User: How does a nanobody grip a surface made largely of methionines, prolines and other greasy residues, with few polar side chains to pair with? The target is an ester cyclase from the Terrabacteria group.

Target sequence: MTLNPMDFATRFFKGQDELKGLLKPELCAPTYVAEIVGFPPMDAAGHGEFGRAFYAAFPDIYHTIDEALSTDDGIVVRFTLRGTHKAPFMGIPATNRVITVSAIVLLTVVNDQVTHLRAIFDQLGMMRQLGVVPS

Starting nanobody: QVQLVETGGGSVQAGDSLTLSCAASERINSFFAVGWYRQVPGKEREPVAALFISINLTNYADSVEGRFTISRDNAKNTMYLRMSSLKPEDTAVYYCAAVKPFSTSGEPDYWGQGTQVTVSS

The two are predicted to dock like this:
Amino acid sequence: MTLNPMDFATRFFKGQDELKGLLKPELCAPTYVAEIVGFPPMDAAGHGEFGRAFYAAFPDIYHTIDEALSTDDGIVVRFTLRGTHKAPFMGIPATNRVITVSAIVLLTVVNDQVTHLRAIFDQLGMMRQLGVVPS
Amino acid sequence: QVQLVETGGGSVQAGDSLTLSCAASERINSFFAVGWYRQVPGKEREPVAALFISINLTNYADSVEGRFTISRDNAKNTMYLRMSSLKPEDTAVYYCAAVKPFSTSGEPDYWGQGTQVTVSS
């Protein structure tokens, strides 16, 4: 059965929106590893805590899935995160600023479960929008 | 538990240079950000320099831009603050600080005990 990339991306990332940063456990393989550029590798629980920190600081944050493409072993997703900075986040007091942050994520999918997530998001753009570094 | 230990403080004359060191009990690259703050008695700690690890970006307070440089040595788990063209106004207790990944704090999660820098005119 062929994996539909847009449907899977929607289930995964809009699912994370619904769970306020936690991952849907049925979509994560027992061997799940997340590798996000600039951060230590995480298992599913650790990635959920990473997500929870974002949703705590940006309570209205959400994913917009901009495109999703099939690969030989999974999907590639480009999405946009948008939210308002309402609580402390990674050493930054609440700024009430809105962020719009692009990301690219590679998902390895086996039997409808993610085994590996590799991602990069626009951290510099985020920091500039929050006003913590010069433009 | 993360520990940060500053060394290298002391008394110098205006125009001199001084380098502060901060040894960490963990790898510098395991933090989201590291930095230096300073505090004059009776005032709040103020940021001096920051290094955002994930994007390798340095940021400085306006008062020290062009005179101070933050750097790191990952093999030694140490960060540095090189201070040149020191002024009496730079007299303060200097603290190194670190922000853990996924922090929900509005300030650094870990602090050193501080080291005194005194600049005489």
């Amino acid at each position: 059965m062929t994996l539909n990339p847009m449907d899977f991306a929607t289930r995964f990332f809009k699912g994370q929106d619904e769970l306020k940063g936690l991952l849907k456990p049925e979509l994560c393989a027992p061997t799940y590893v997340a590798e996000i550029v600039g951060f230590p590798p995480m298992d599913a629980a650790g990635h959920g805590e990473f997500g929870r920190a974002f949703y705590a600081a940006f309570p209205d944050i959400y994913h917009t899935i901009d495109e999703a493409l099939s690969t030989d072993d999974g999907i590639v997703v480009r999405f946009t995160l948008r939210g308002t900075h309402k609580a402390p986040f990674m050493g930054i007091p609440a700024t009430n600023r809105v962020i719009t942050v692009s990301a690219i994520v590679l998902l390895t999918v086996v039997n409808d479960q993610v085994t590996h997530l590799r991602a990069i998001f626009d951290q510099l753009g985020m920091m500039r929008q929050l006003g913590v570094v010069p433009s | 538990q993360v520990q940060l230990v500053e060394t290298g403080g002391g008394s110098v004359q205006a125009g001199d240079s001084l380098t502060l060191s901060c040894a960490a009990s963990e790898r510098i690259n395991s933090f989201f950000a590291v930095g230096w703050y300073r505090q004059v008695p009776g005032k709040e700690r103020e940021p001096v320099a920051a290094l955002f690890i994930s994007i390798n970006l340095t940021n400085y307070a306006d008062s020290v831009e062009g005179r101070f440089t933050i750097s790191r040595d990952n093999a030694k788990n140490t960060m540095y603050l090189r201070m040149s063209s020191l002024k009496p106004e730079d007299t303060a207790v200097y603290y190194c600080a670190a922000v853990k990944p996924f922090s929900t704090s509005g300030e650094p999660d870990y602090w050193g005990q501080g080291t005194q820098v005194t600049v005489s005119s």

Expert: It has to match the shape and use exposed backbone for hydrogen bonds. Here, binder F32 in CDR1 rests on target F39, M90 and M127, CDR2 covers the target from Q123 to V133, and CDR3 hydrogen-bonds to the backbone of target M90 and G91. Numbering is sequential along each chain, not by an antibody scheme. All structures and binding effects are model predictions, so experiments could disagree. Each mutant is built on and compared with the best design so far, the template.

User: What does F102D, in CDR3, do to affinity?

Expert: It lowers predicted affinity sharply. The binder's F102 lies against target F39, M42 and F50, whereas the aspartate mutant has no reliable docked position. Burying a charge among those nonpolar residues is probably too costly.

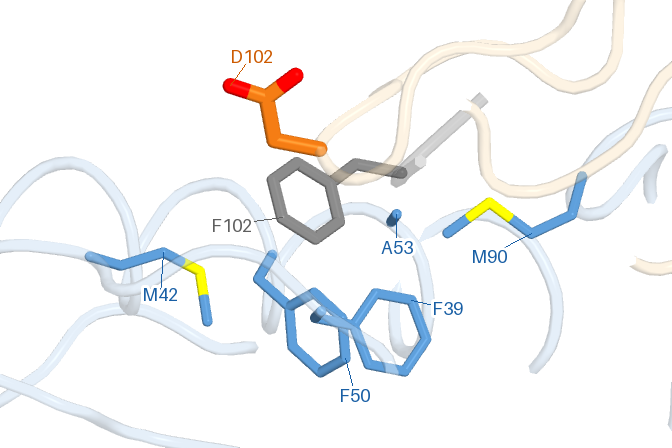
F102D near target F39, M42 and F50, with the old side chain gray, the new one orange and target residues blue. Each close-up shows one of several predicted models, with close polar atoms joined by dashes; some don't hold up in repeat predictions, and the text doesn't count them.

User: Does combining N59F in CDR2 with S103L and S105F in CDR3 gain or lose affinity?

Expert: It loses a great deal, by prediction. In the template, N59 hydrogen-bonds to the backbone of target V132, while the two serines pair backbone to backbone with target M90 and G91. The mutant finds no convincing fit. Bulkier side chains might disturb that pairing, but the mutations cannot be judged separately.

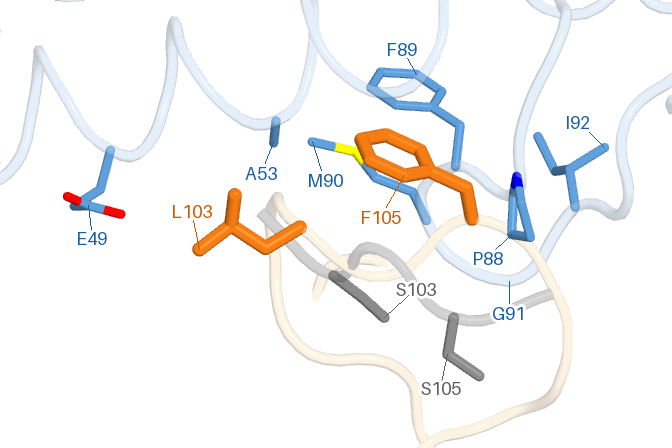
S103L and S105F near target F89, M90 and G91, overlaid on the template's pose.

User: Does F102L raise, lower or preserve binding?

Expert: It roughly preserves predicted binding. Leucine still meets target F39 and F50, though it no longer reaches M42. The aromatic ring appears dispensable, and the template stays as it is.

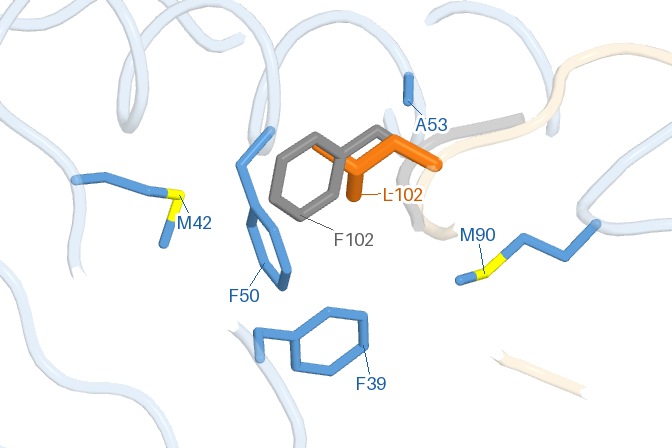
F102L beside target F39, M42 and F50.

User: Does F102A hurt binding?

Expert: No, it is predicted to help, and this mutant becomes the template. Alanine gives up phenylalanine's packing and only grazes target E49, F50, A53 and M90, so contacts alone do not explain the gain. A small, uncharged residue may let CDR3 settle more comfortably.

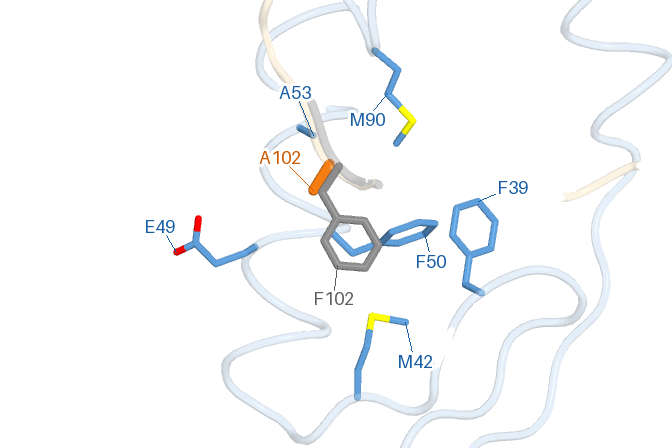
F102A among target F39, E49, F50, A53 and M90.

User: Would I regret ordering F32L with T104I and S105D?

Expert: Probably, since predicted binding gets much worse. F32 loses the ring that spans target F39, M90 and M127, T104 loses its hydroxyl near target A53, and a charge appears beside target G91. No dependable complex emerges, and any of these could be responsible.

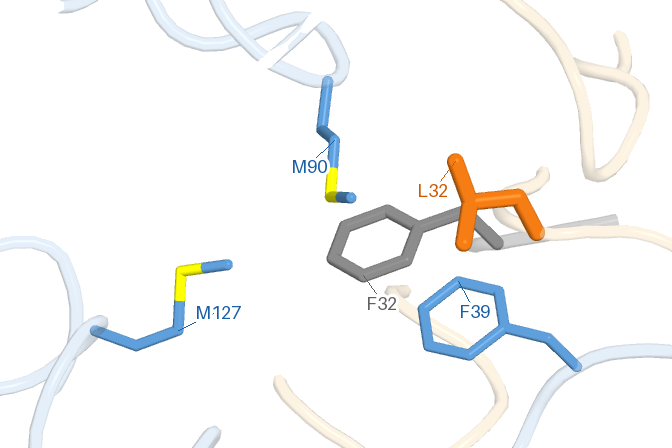
F32L facing target F39, M90 and M127.

User: What do F32W and the CDR3 mutations G106V and E107W do to affinity?

Expert: They greatly lower predicted affinity. W32 keeps phenylalanine's partners and adds a hydrogen bond to the backbone of target M90. V106 presses on target P88 and P93, which glycine only brushes, while W107 finds no lasting partner. Elsewhere, binder I55 and L57 gain packing, but F52, S54 and V99 lose some. The interface seems to shift, and the added contacts do not make a better design.

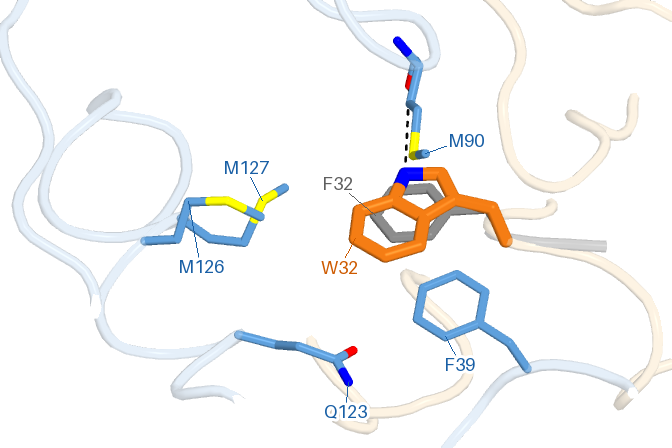
F32W beside target F39, M90 and M127.

User: Does T104M with S105L gain or lose affinity?

Expert: It loses heavily in the prediction. The template's contact with target A53 and backbone bond to target G91 give way to an uncertain binding mode. This stretch of CDR3 may lack room for longer side chains, even hydrophobic ones.

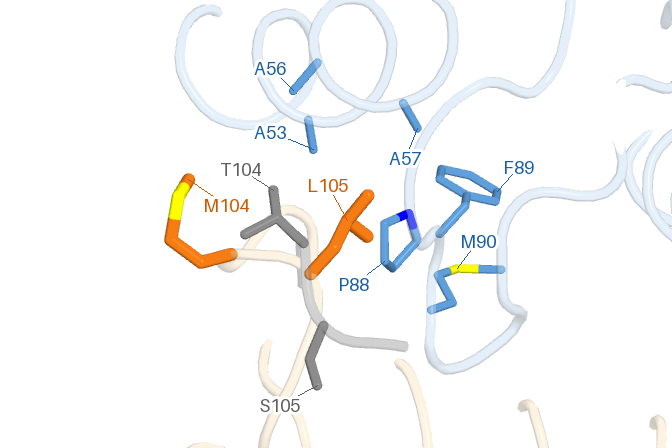
T104M and S105L near target A53, F89 and M90.

User: Do S54T and L57Y in CDR2, together with G106D, raise, lower or preserve binding?

Expert: They raise predicted binding, and all three enter the template. T54 keeps serine's contacts with target G38 and F39 and its hydrogen bond to target Q123. Y57 extends leucine's reach from target V133 to P134, and D106 settles against target P88 and P93. Binder I55 picks up target M127, although F52 leaves target V133 and N59 loses its hydrogen bond. Aromatic rings often stack well on proline, which makes Y57 a plausible but unproven contributor.

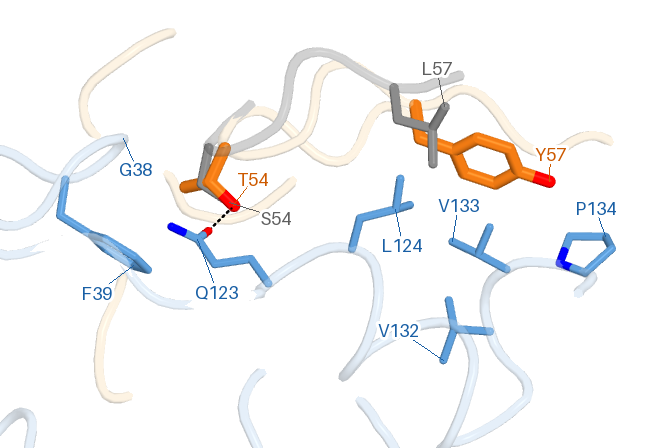
S54T and L57Y with target G38, F39, Q123, V133 and P134.

User: Does the combination of F32D, F52T and S105N hurt binding?

Expert: Yes, the predicted damage is large. It removes the F32 ring and the CDR2 ring that covers target M127 and V132, and it alters the serine paired with target G91. The mutant has no credible placement. Putting smaller, polar groups against a methionine-rich surface is a likely cause, though S105N may share the blame.

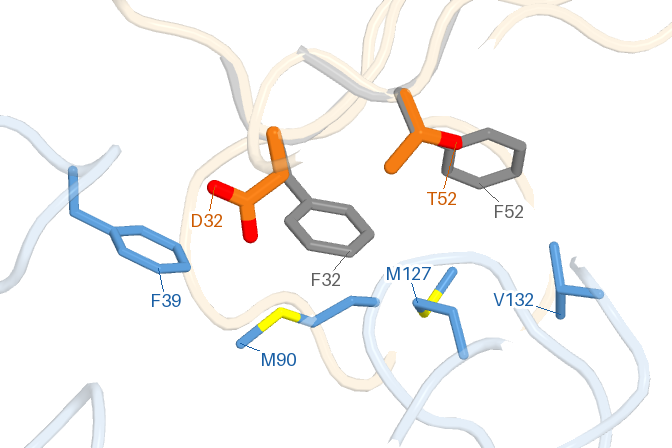
F32D and F52T near target F39, M90, M127 and V132, overlaid on the template's pose.

User: Would I regret ordering S30M, in CDR1, with F52Y?

Expert: No, predicted binding improves, and both are carried into the template. Serine hardly reaches target P40, whereas methionine lies against it. Y52 keeps phenylalanine's contacts with target M127 and V132. The added nonpolar contact could explain the gain, but neither mutation is tested alone.

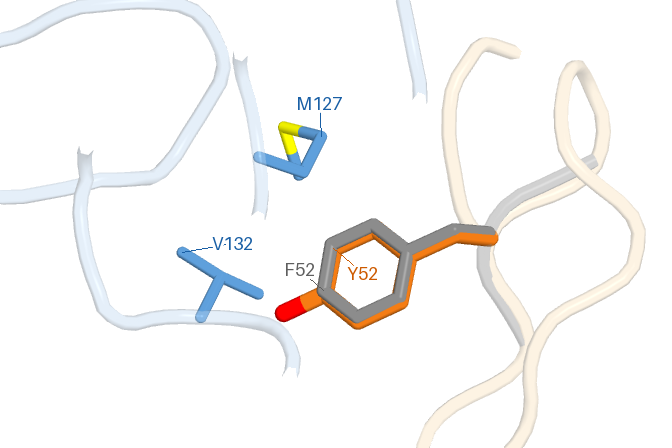
F52Y against target M127 and V132.

User: What does the reversion T54S do to affinity?

Expert: Nothing meaningful, as predicted affinity holds steady. Serine loses target F39 but keeps G38 and the hydrogen bond to Q123. Threonine's methyl group seems to matter little, which hints that the earlier gain owes more to L57Y or G106D. The template keeps T54.

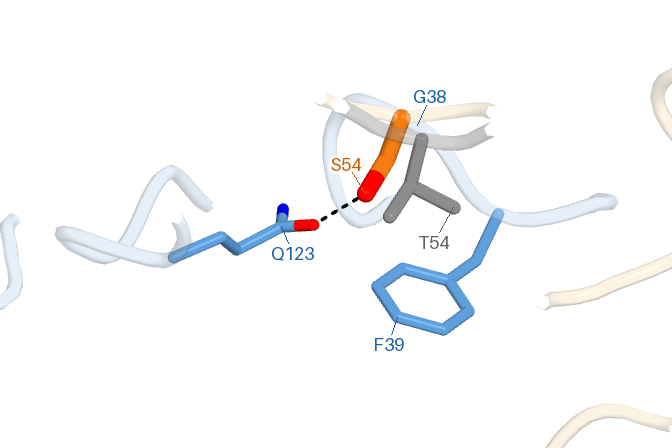
T54S near target G38, F39 and Q123.

User: Does Y52W with T104K and D106L gain or lose affinity?

Expert: It is expected to lose a lot. The mutations enlarge the ring on target M127 and V132, put a long, charged chain by target A53, and remove the acid beside target P88 and P93. The resulting complex is too uncertain to show whether crowding or charge is at fault.

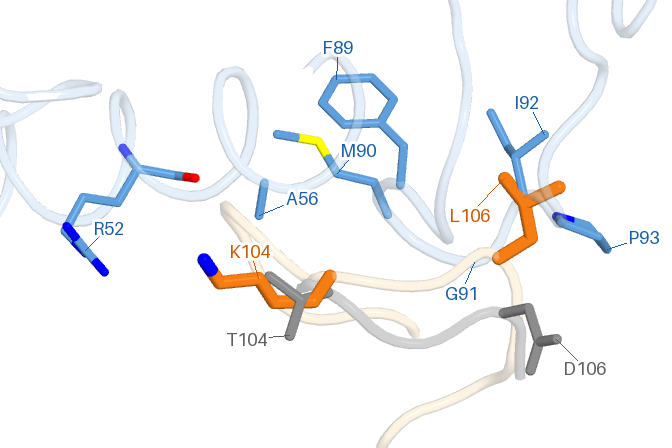
T104K and D106L near target R52, A56 and P93, overlaid on the template's pose.

User: Does Y57L with T104P raise, lower or preserve binding?

Expert: It lowers predicted binding steeply. L57 retains target V133 but loses P134, and P104 leaves target A53 and merely skims P88. Binder I55 also loses target M127, while Y52 gains V133. Leucine serves at position 57 in earlier templates, so I suspect proline distorts CDR3, though the pair cannot settle that.

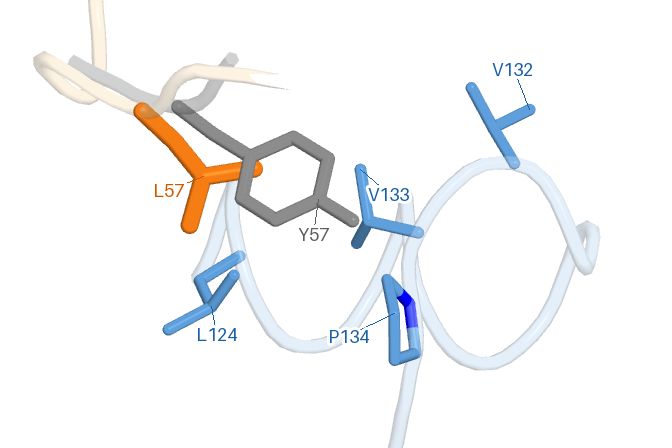
Y57L beside target V133 and P134.

User: Does Y57R with P101A, in CDR3, hurt binding?

Expert: Yes, predicted binding falls. R57 keeps target V133 and trades P134 for L124, but it brings a positive charge close to target R128. A101 touches target F39 just as proline does, and binder Y52 and I55 gain contact with target V133. Charge repulsion is a reasonable explanation, although losing proline could also loosen the loop.

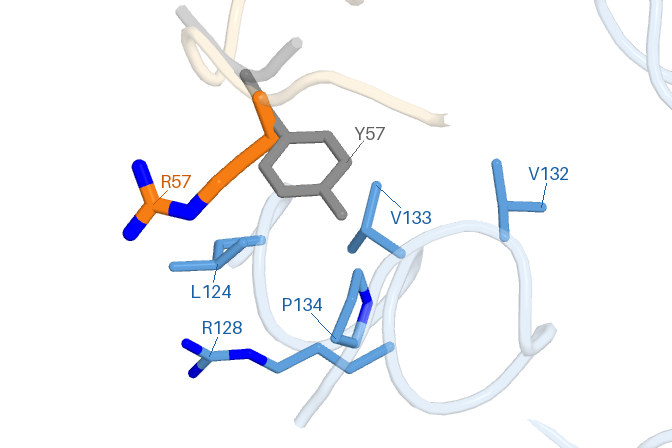
Y57R near target L124, R128, V133 and P134.

User: Would I regret ordering A102K with E107Y?

Expert: Probably, because modelled binding is far weaker. A102 and E107 touch the target only lightly, near F50 and G91 respectively, yet the mutant has no trustworthy docking arrangement. As with aspartate, a charge at position 102 may suit the nonpolar surroundings poorly, even with target E49 nearby. E107Y could also contribute.

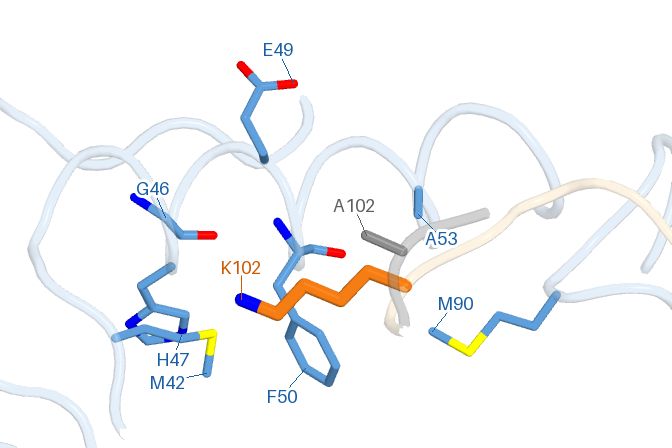
A102K near target M42, E49 and F50, overlaid on the template's pose.

User: Which design comes out best?

Expert: The template carrying S30M, F52Y, S54T, L57Y, F102A and G106D. It is predicted to bind far better than the starting nanobody, with a confidently modelled interface.

Final sequence: QVQLVETGGGSVQAGDSLTLSCAASERINMFFAVGWYRQVPGKEREPVAALYITINYTNYADSVEGRFTISRDNAKNTMYLRMSSLKPEDTAVYYCAAVKPASTSDEPDYWGQGTQVTVSS

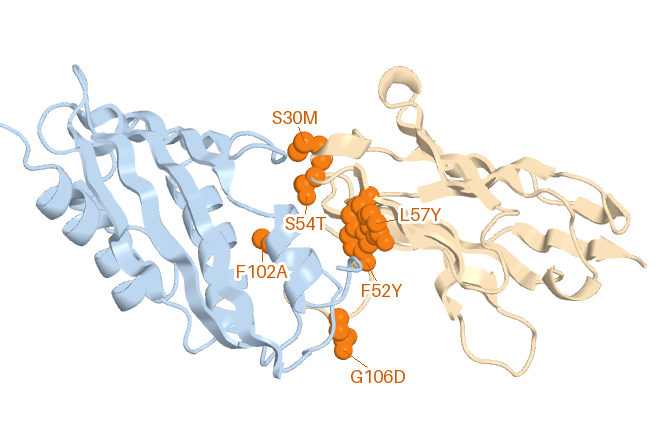
The final complex, with the target pale blue, the binder pale orange and side chains that differ from the start as orange spheres.

User: So what does this target want from a binder?

Expert: The predictions favor a nonpolar core of binder F32, Y52 and I55 around target M127, with F32 also covering target F39 and M90. A small hydroxyl side chain at binder position 54 supplies the hydrogen bond to target Q123. At the edges, they favor M30, Y57 and D106 against the target's prolines, though each arrives alongside other mutations.

In CDR3, they favor alanine at 102 and keeping S103, T104 and S105, where the serines pair with the backbone of target M90 and G91. Every mutant altering that stretch fares far worse, although none changes a single residue alone. The changes to avoid, by prediction, are a charge at 102 and, more tentatively, bulk or proline at 103 to 105, replacing F32, and a positive charge near target R128.